The target is a RapZ C-terminal domain-containing protein: MNYSDSEFPWVHIETFGFEHGVPETVIGCLLVDLRGADLDDPAATAELDGRNGKDSDVVQHVMASRMAFTRIEQIVGQAKALLDFNARKNFTLRVLIGDETGRTRAVVVGDAVAEILTARGIPTEVEHHHLGIDTPK

The starting binder is a nanobody: EVQLVESGGGVVQPGGSLRLSCAASGFTFKDYSTYWYRQAAGIERELIATIMTAGVTYYVDSVKGRFTISRDNSENTMYLQMNSLRAEDTGLYYCARRVSPRRPKFYWGQGTLVTVSS

In silico complex, binder last:
């Protein structure tokens, strides 16, 4: 079975907000914490506050951060390395990408990682756990 | 029906420039992530650049700083500006759009040949 014919993704990206708790993990998953990355937080900008990572202005804001592409390429490289290391054919690598809320930076980065992995021939799906969920008050 | 047609390939000296074009029908470039790939003899087709729906561009390391992907929404055309060309840039250049968002299956053009030689 080659990548282009697979009925199951080889990578499943899940974005989340740490304020909502980390999703259940399994051994061998890749957990990415974007809170410590040098990525501009759209919520710190009044014009972008309250908007989410599907908004093109939010996407451009996050991707203009100095370290955005470096971080994305690191995640892509780590995912490929884990796929290459695992010999089992029915393995789906889970990649968990979090920021504080799960609505902006994690969404933008998760979609970009999926875009690049898929362009490189790796079937990849993305699930955004907290995209439409407000911050608890 | 989705169709992609590349043009602008040719023979150029090392250090030269070329601009490739990709004309699309059956969809609007603005609404999709689209890509340039290249294929040298004996090598698998490789991704070289993408322009995402939000207008964000991505380049592989071998072309960063030399190649620029862009699109013209009024003419529904995507471009690849290639500067400082090297012998290793020789190959067939393809534009592409994914058939669906989750699978690495693509609509392809027929390619345009770029030859970099003295």
């Amino acid at each position: 079975m080659n990548y282009s014919d697979s009925e199951f993704p080889w990578v499943h990206i899940e974005t989340f907000g740490f304020e909502h708790g980390v999703p259940e993990t399994v051994i061998g998953c890749l957990l990415v914490d974007l809170r410590g990355a040098d990525l501009d937080d759209p919520a710190a900008t009044a014009e972008l506050d309250g908007r989410n990572g599907k908004d093109s202005d939010v996407v451009q804001h996050v991707m203009a951060s100095r370290m955005a592409f470096t971080r994305i390429e690191q995640i892509v490289g780590q995912a490929k390395a884990l796929l290459d290391f695992n010999a089992r054919k029915n393995f789906t690598l889970r990649v968990l990408i979090g920021d504080e809320t799960g609505r902006t930076r994690a969404v933008v980065v998760g979609d970009a990682v999926a875009e690049i992995l898929t362009a490189r021939g790796i079937p990849t799906e993305v699930e955004h756990h907290h995209l439409g969920i407000d911050t608890p008050k | 029906e989705v169709q992609l047609v590349e043009s602008g390939g040719g023979v150029v000296q090392p250090g030269g420039s070329l601009r490739l074009s990709c004309a699309a029908s059956g969809f609007t470039f603005k609404d999709y992530s689209t890509y340039w790939y290249r294929q040298a003899a004996g090598i698998e087709r490789e991704l070289i650049a993408t322009i995402m729906t939000a207008g964000v561009t991505y380049y592989v390391d071998s072309v960063k700083g030399r190649f620029t992907i862009s699109r013209d929404n009024s003419e529904n055309t995507m471009y690849l500006q290639m500067n400082s060309l090297r012998a290793e840039d020789t190959g067939l250049y393809y534009c592409a759009r994914r058939v669906s968002p989750r699978r690495p299956k693509f609509y392809w053009g027929q390619g345009t040949l770029v030859t970099v030689s003295s």

Numbering runs sequentially along each chain and follows no antibody scheme. Every structure and every effect on binding described here comes from computation, not experiment.

The site is mostly helical. The binder's CDR2 covers target Q60, M63, F69 and I116, while its CDR1 residues S33 and Y35 hydrogen-bond to target E115. Framework residues meet target A119, and CDR3 reaches across T118 and P123 to E125 on a strand. Each variant is compared with the parent sequence, the best design so far.

## Variant 1: V56D

As a result of V56D, much predicted affinity is lost. In the parent, V56 of CDR2 rests against target Q60, M63 and F69. The variant has no reliable pose, but a carboxylate probably pays heavily for shedding water beside methionine and phenylalanine.

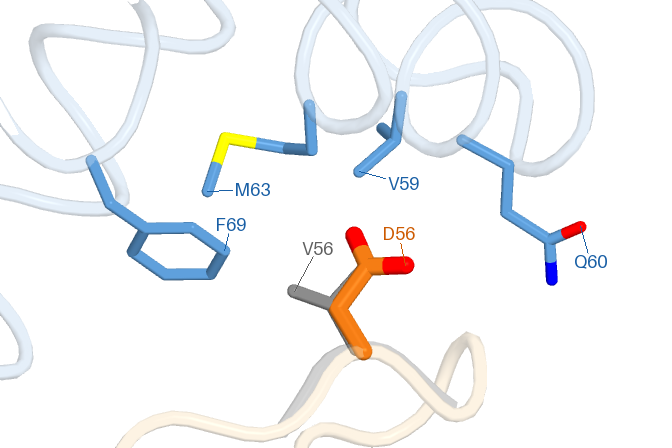
V56D is overlaid on the parent pose near target Q60, M63 and F69, with the old side chain gray, the new one orange and target residues blue. Dashes in these pictures mark polar contacts in a single prediction; some don't hold up in repeat predictions, and the text doesn't count them.

## Variant 2: R102F

The R102F variant is predicted to associate about as readily as the parent. R102 in CDR3 forms a salt bridge with target E125. Phenylalanine gives this up, but still touches E125 and makes a backbone-to-backbone hydrogen bond with target T124. The changes may offset each other, and R102 stays.

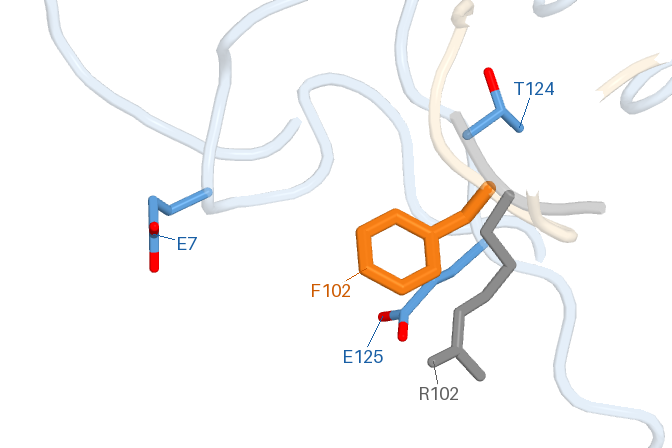
R102F is shown with target E7, T124 and E125.

## Variant 3: V56F and P104Y

Introduced together, V56F and P104Y are a large setback for modelled binding. Aromatic rings replace both the valine against target M63 and F69 and the CDR3 proline against target T118, G121 and P123. Either could crowd the interface, but the new contacts are uncertain, and this pair cannot separate the two effects.

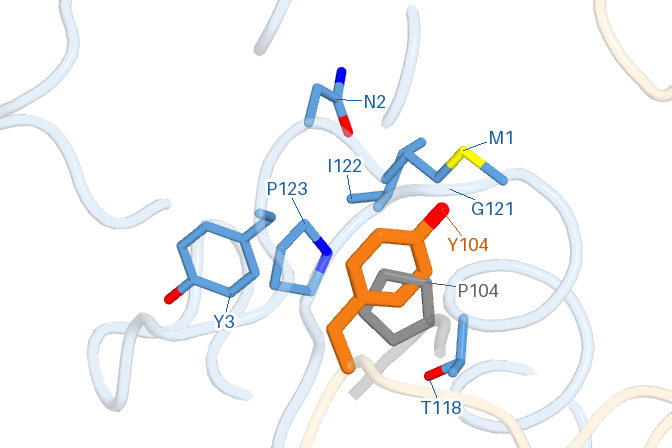
P104Y is shown with target Y3, T118, G121 and P123.

## Variant 4: S33Y and M52H

S33Y with M52H greatly weakens predicted binding. Both original residues meet target E115, serine through a hydrogen bond and methionine through packing. No dependable pose emerges, perhaps because two rigid rings fit poorly around that glutamate.

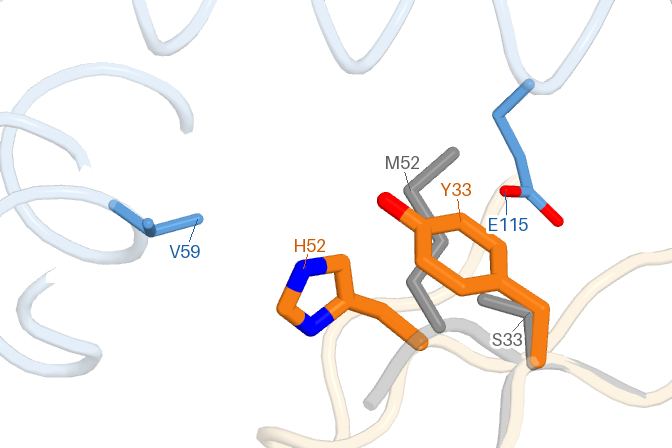
S33Y and M52H are overlaid on the parent pose beside target V59 and E115.

## Variant 5: S33A and M52A

With S33A and M52A, computed affinity falls sharply. Alanines remove the hydroxyl and most of the long side chain that engage target E115. The resulting geometry is uncertain, but lost contact is a likelier cause here than crowding.

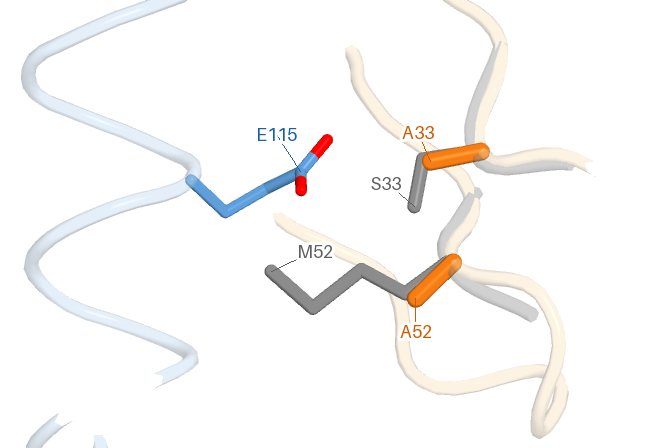
S33A and M52A are overlaid on the parent pose beside target E115.

## Variant 6: Y58I and P104N

The variant carrying Y58I and P104N is expected to associate far less readily. Binder Y58 lies against target F69, E73 and I116 and hydrogen-bonds to R120. Isoleucine offers neither ring nor hydroxyl, while asparagine replaces a proline that may stiffen CDR3. Either could matter, and neither new residue can be placed reliably.

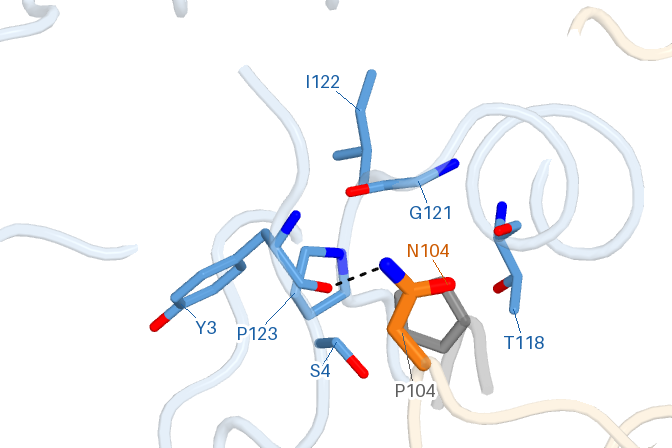
P104N is shown with target T118, G121 and P123.

## Variant 7: V56Y and R98Y

Combining V56Y and R98Y is a major setback for predicted binding. Binder R98 forms a salt bridge with target E115 and touches T118. The pair removes that positive charge and adds bulk beside target M63 and F69. Without a trustworthy pose, the share of each edit is unclear.

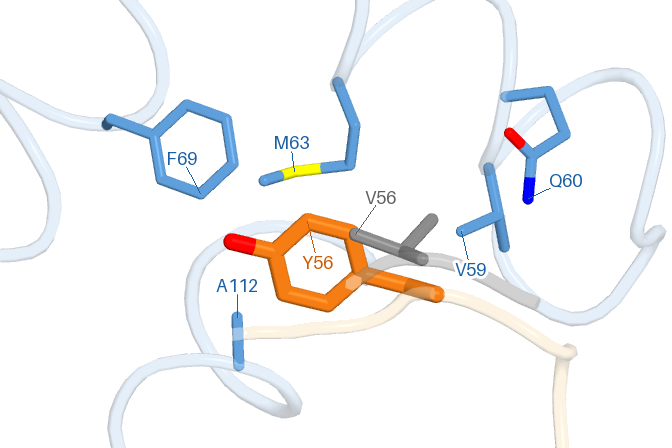
V56Y is shown with target Q60, M63, F69 and A112.

## Variant 8: S33L and Y58E

S33L and Y58E together severely weaken modelled binding. Leucine cannot replace the serine's hydrogen bond to target E115. Glutamate removes the ring from target F69 and I116 and may be repelled by E73, although the variant's placement is unresolved.

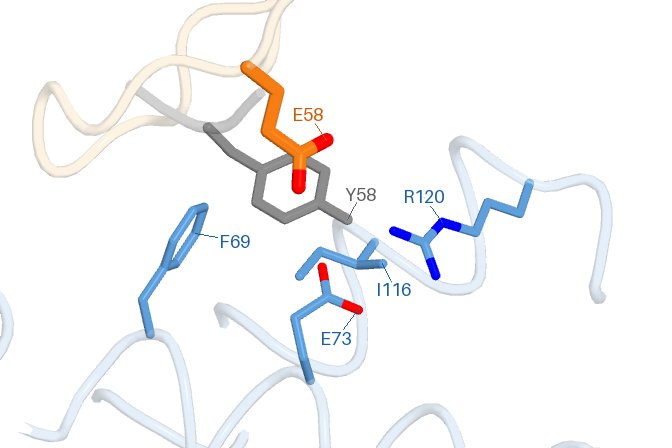
Y58E is shown with target F69, E73, I116 and R120.

## Variant 9: R103G

As a result of R103G, predicted affinity drops. This CDR3 arginine only grazes target S6, E7 and T118, so direct contacts hardly explain the loss. The variant has no settled pose, and glycine may make the loop too flexible.

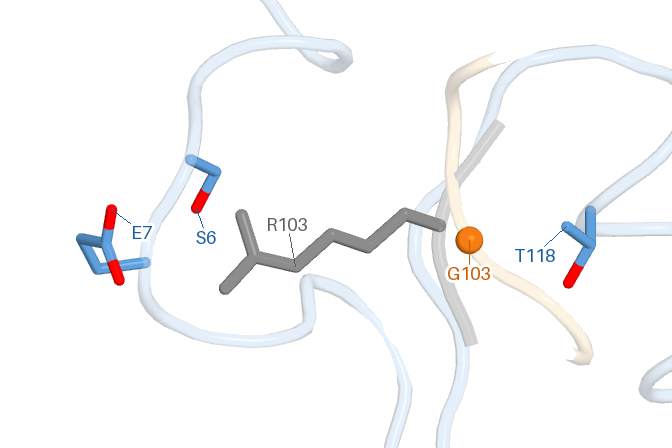
R103G is overlaid on the parent pose near target S6, E7 and T118.

## Variant 10: Y58V

The Y58V variant is computed to associate far less readily than the parent. This edit isolates position 58. Although the new contacts are unknown, valine is probably too short to span target F69, E73 and I116, and its side chain cannot hydrogen-bond to R120.

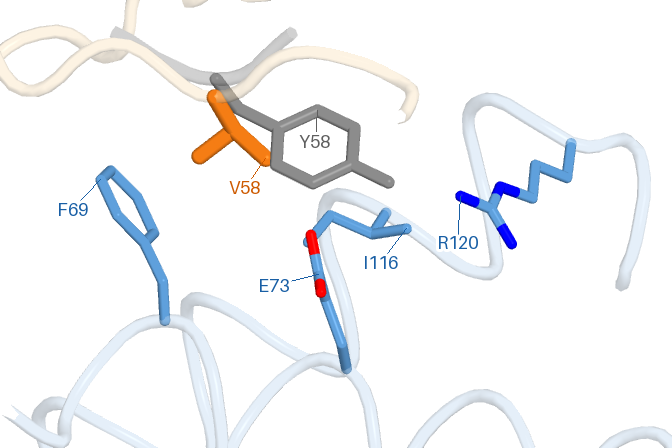
Y58V is shown with target F69, E73, I116 and R120.

## Variant 11: S33T

In this binder, S33T is a setback for predicted binding. Threonine keeps a hydroxyl that could bond to target E115, yet no clear pose results. Its extra methyl group may crowd the site or turn the hydroxyl away. A need for a small hydrogen-bond donor would also fit the variants containing Y33, A33 and L33.

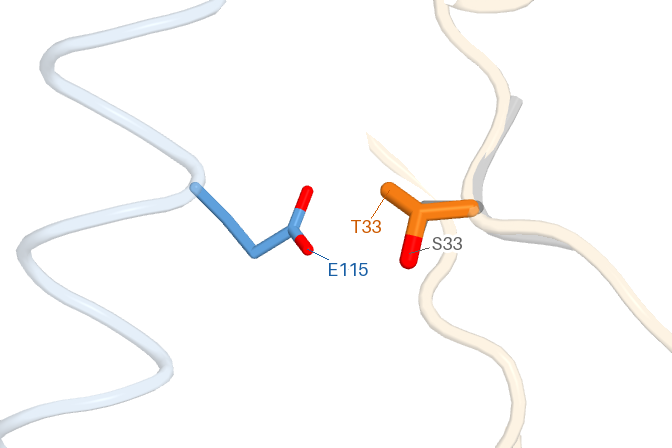
S33T is shown with target E115.

## Variant 12: T57A and P104Y

T57A with P104Y strengthens predicted binding. Binder position 57 only brushes target F69, before and after. Where proline met target T118, G121 and P123, Y104 lies against Y3, P123 and T124 and hydrogen-bonds to E125. The salt bridge between binder R98 and target E115 is lost.

The contacts suggest that tyrosine's reach drives the gain, though the edit is not isolated. The result also makes V56F the likelier problem in variant 3. T57A and P104Y both enter the parent sequence.

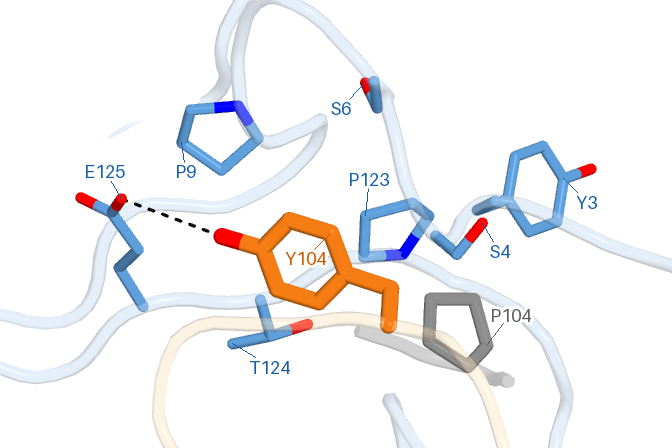
P104Y is shown with target Y3, P123, T124 and E125.

## Variant 13: V56Y

With V56Y alone, much computed affinity is lost. Tyrosine cannot be placed with confidence where valine meets target Q60, M63 and F69. Taken with the aspartate and phenylalanine variants, this suggests a spot suited to a compact, nonpolar side chain.

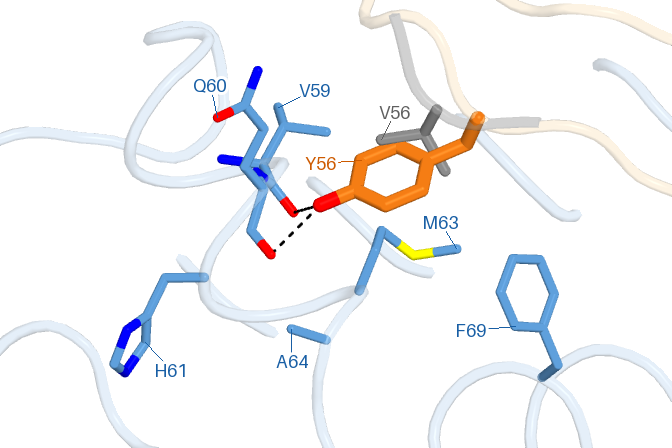
V56Y is shown with target V59, Q60, M63 and F69.

## Variant 14: T50D and Y104R

The variant with T50D and Y104R is predicted to associate far less readily. Binder T50 sits at the edge of target E115, where aspartate could be repelled. Arginine might pair with target E125, but sacrifices the ring against Y3, P123 and T124. The pose is uncertain, and either edit could be responsible.

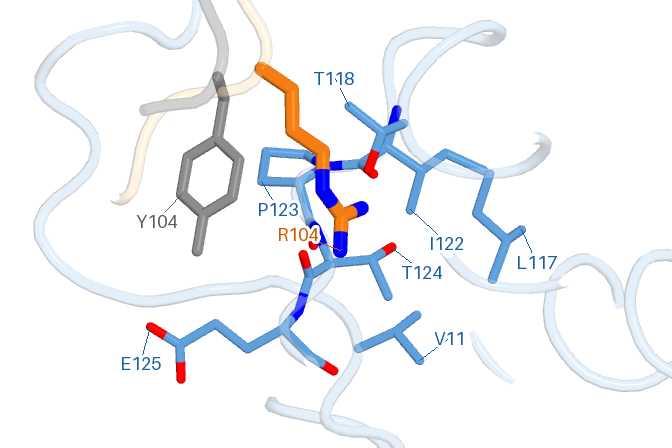
Y104R is overlaid on the parent pose near target P123, T124 and E125.

## Variant 15: V99Q and K105A

Introduced into CDR3, V99Q and K105A are an improvement for modelled binding. Position 99 makes no lasting target contact in either form. K105 skims target N2 and S4, and A105 skims S4 and D5. These contacts do not explain the gain, which may reflect loop conformation. Both edits are carried forward.

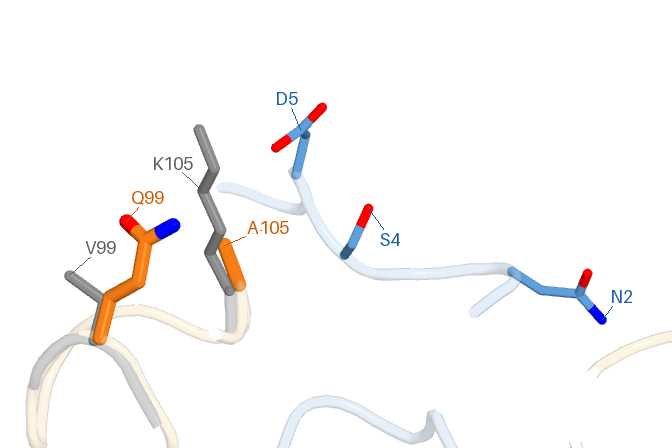
V99Q and K105A are shown with target N2, S4 and D5.

## Variant 16: M52F

M52F strengthens predicted binding to the target. In the current parent, M52 rests on target A112, whereas F52 also reaches M63, F69, E115 and I116. The ring appears to fill this largely nonpolar surface more completely. Elsewhere, binder F106 gains packing against target A119, while binder Y35 loses packing against E115 but still hydrogen-bonds to it. The edit is kept.

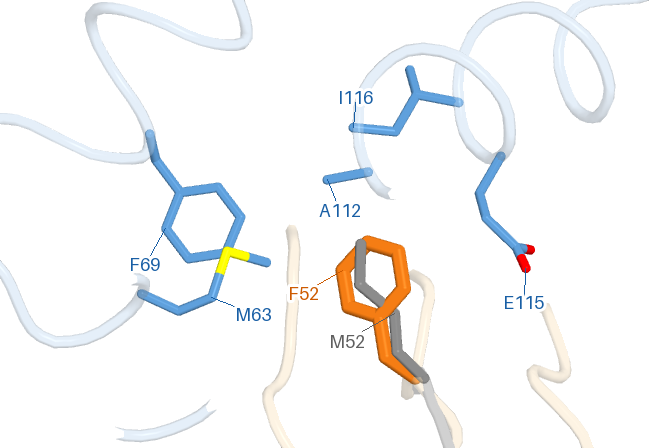
M52F is shown with target M63, F69, A112, E115 and I116.

## The design and its site

The best design carries M52F, T57A, V99Q, P104Y and K105A: EVQLVESGGGVVQPGGSLRLSCAASGFTFKDYSTYWYRQAAGIERELIATIFTAGVAYYVDSVKGRFTISRDNSENTMYLQMNSLRAEDTGLYYCARRQSPRRYAFYWGQGTLVTVSS

Its modelled interface is confident, and it is predicted to bind far better than the starting nanobody.

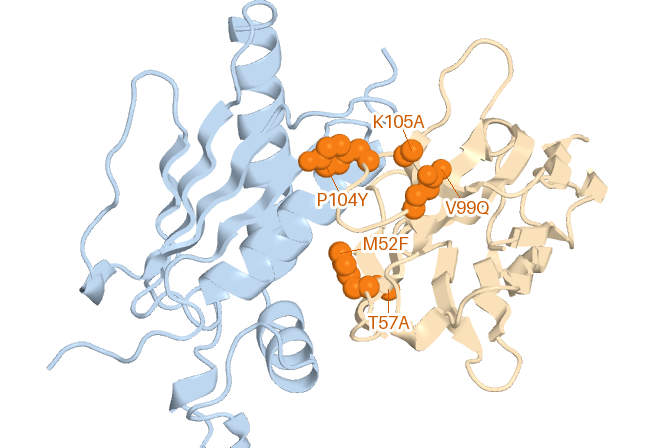
The whole complex shows the target in pale blue, the binder in pale orange and the changed side chains as orange spheres.

The predictions favor a closely fitted CDR2 over target M63, F69 and I116: an aromatic ring at binder position 52, a compact valine at 56, and a tyrosine at 58 that also bonds to target R120. Beside this patch, they favor serine at 33, which joins Y35 in bonding to target E115. In CDR3, tyrosine at 104 appears to suit target P123 and E125, though its gain comes paired with T57A.

They disfavor a negative charge or a ring at 56, a shorter side chain at 58, even a conservative replacement at 33, and glycine at 103. On weaker evidence from paired edits, they also argue against adding acidic residues near target E73 or E115.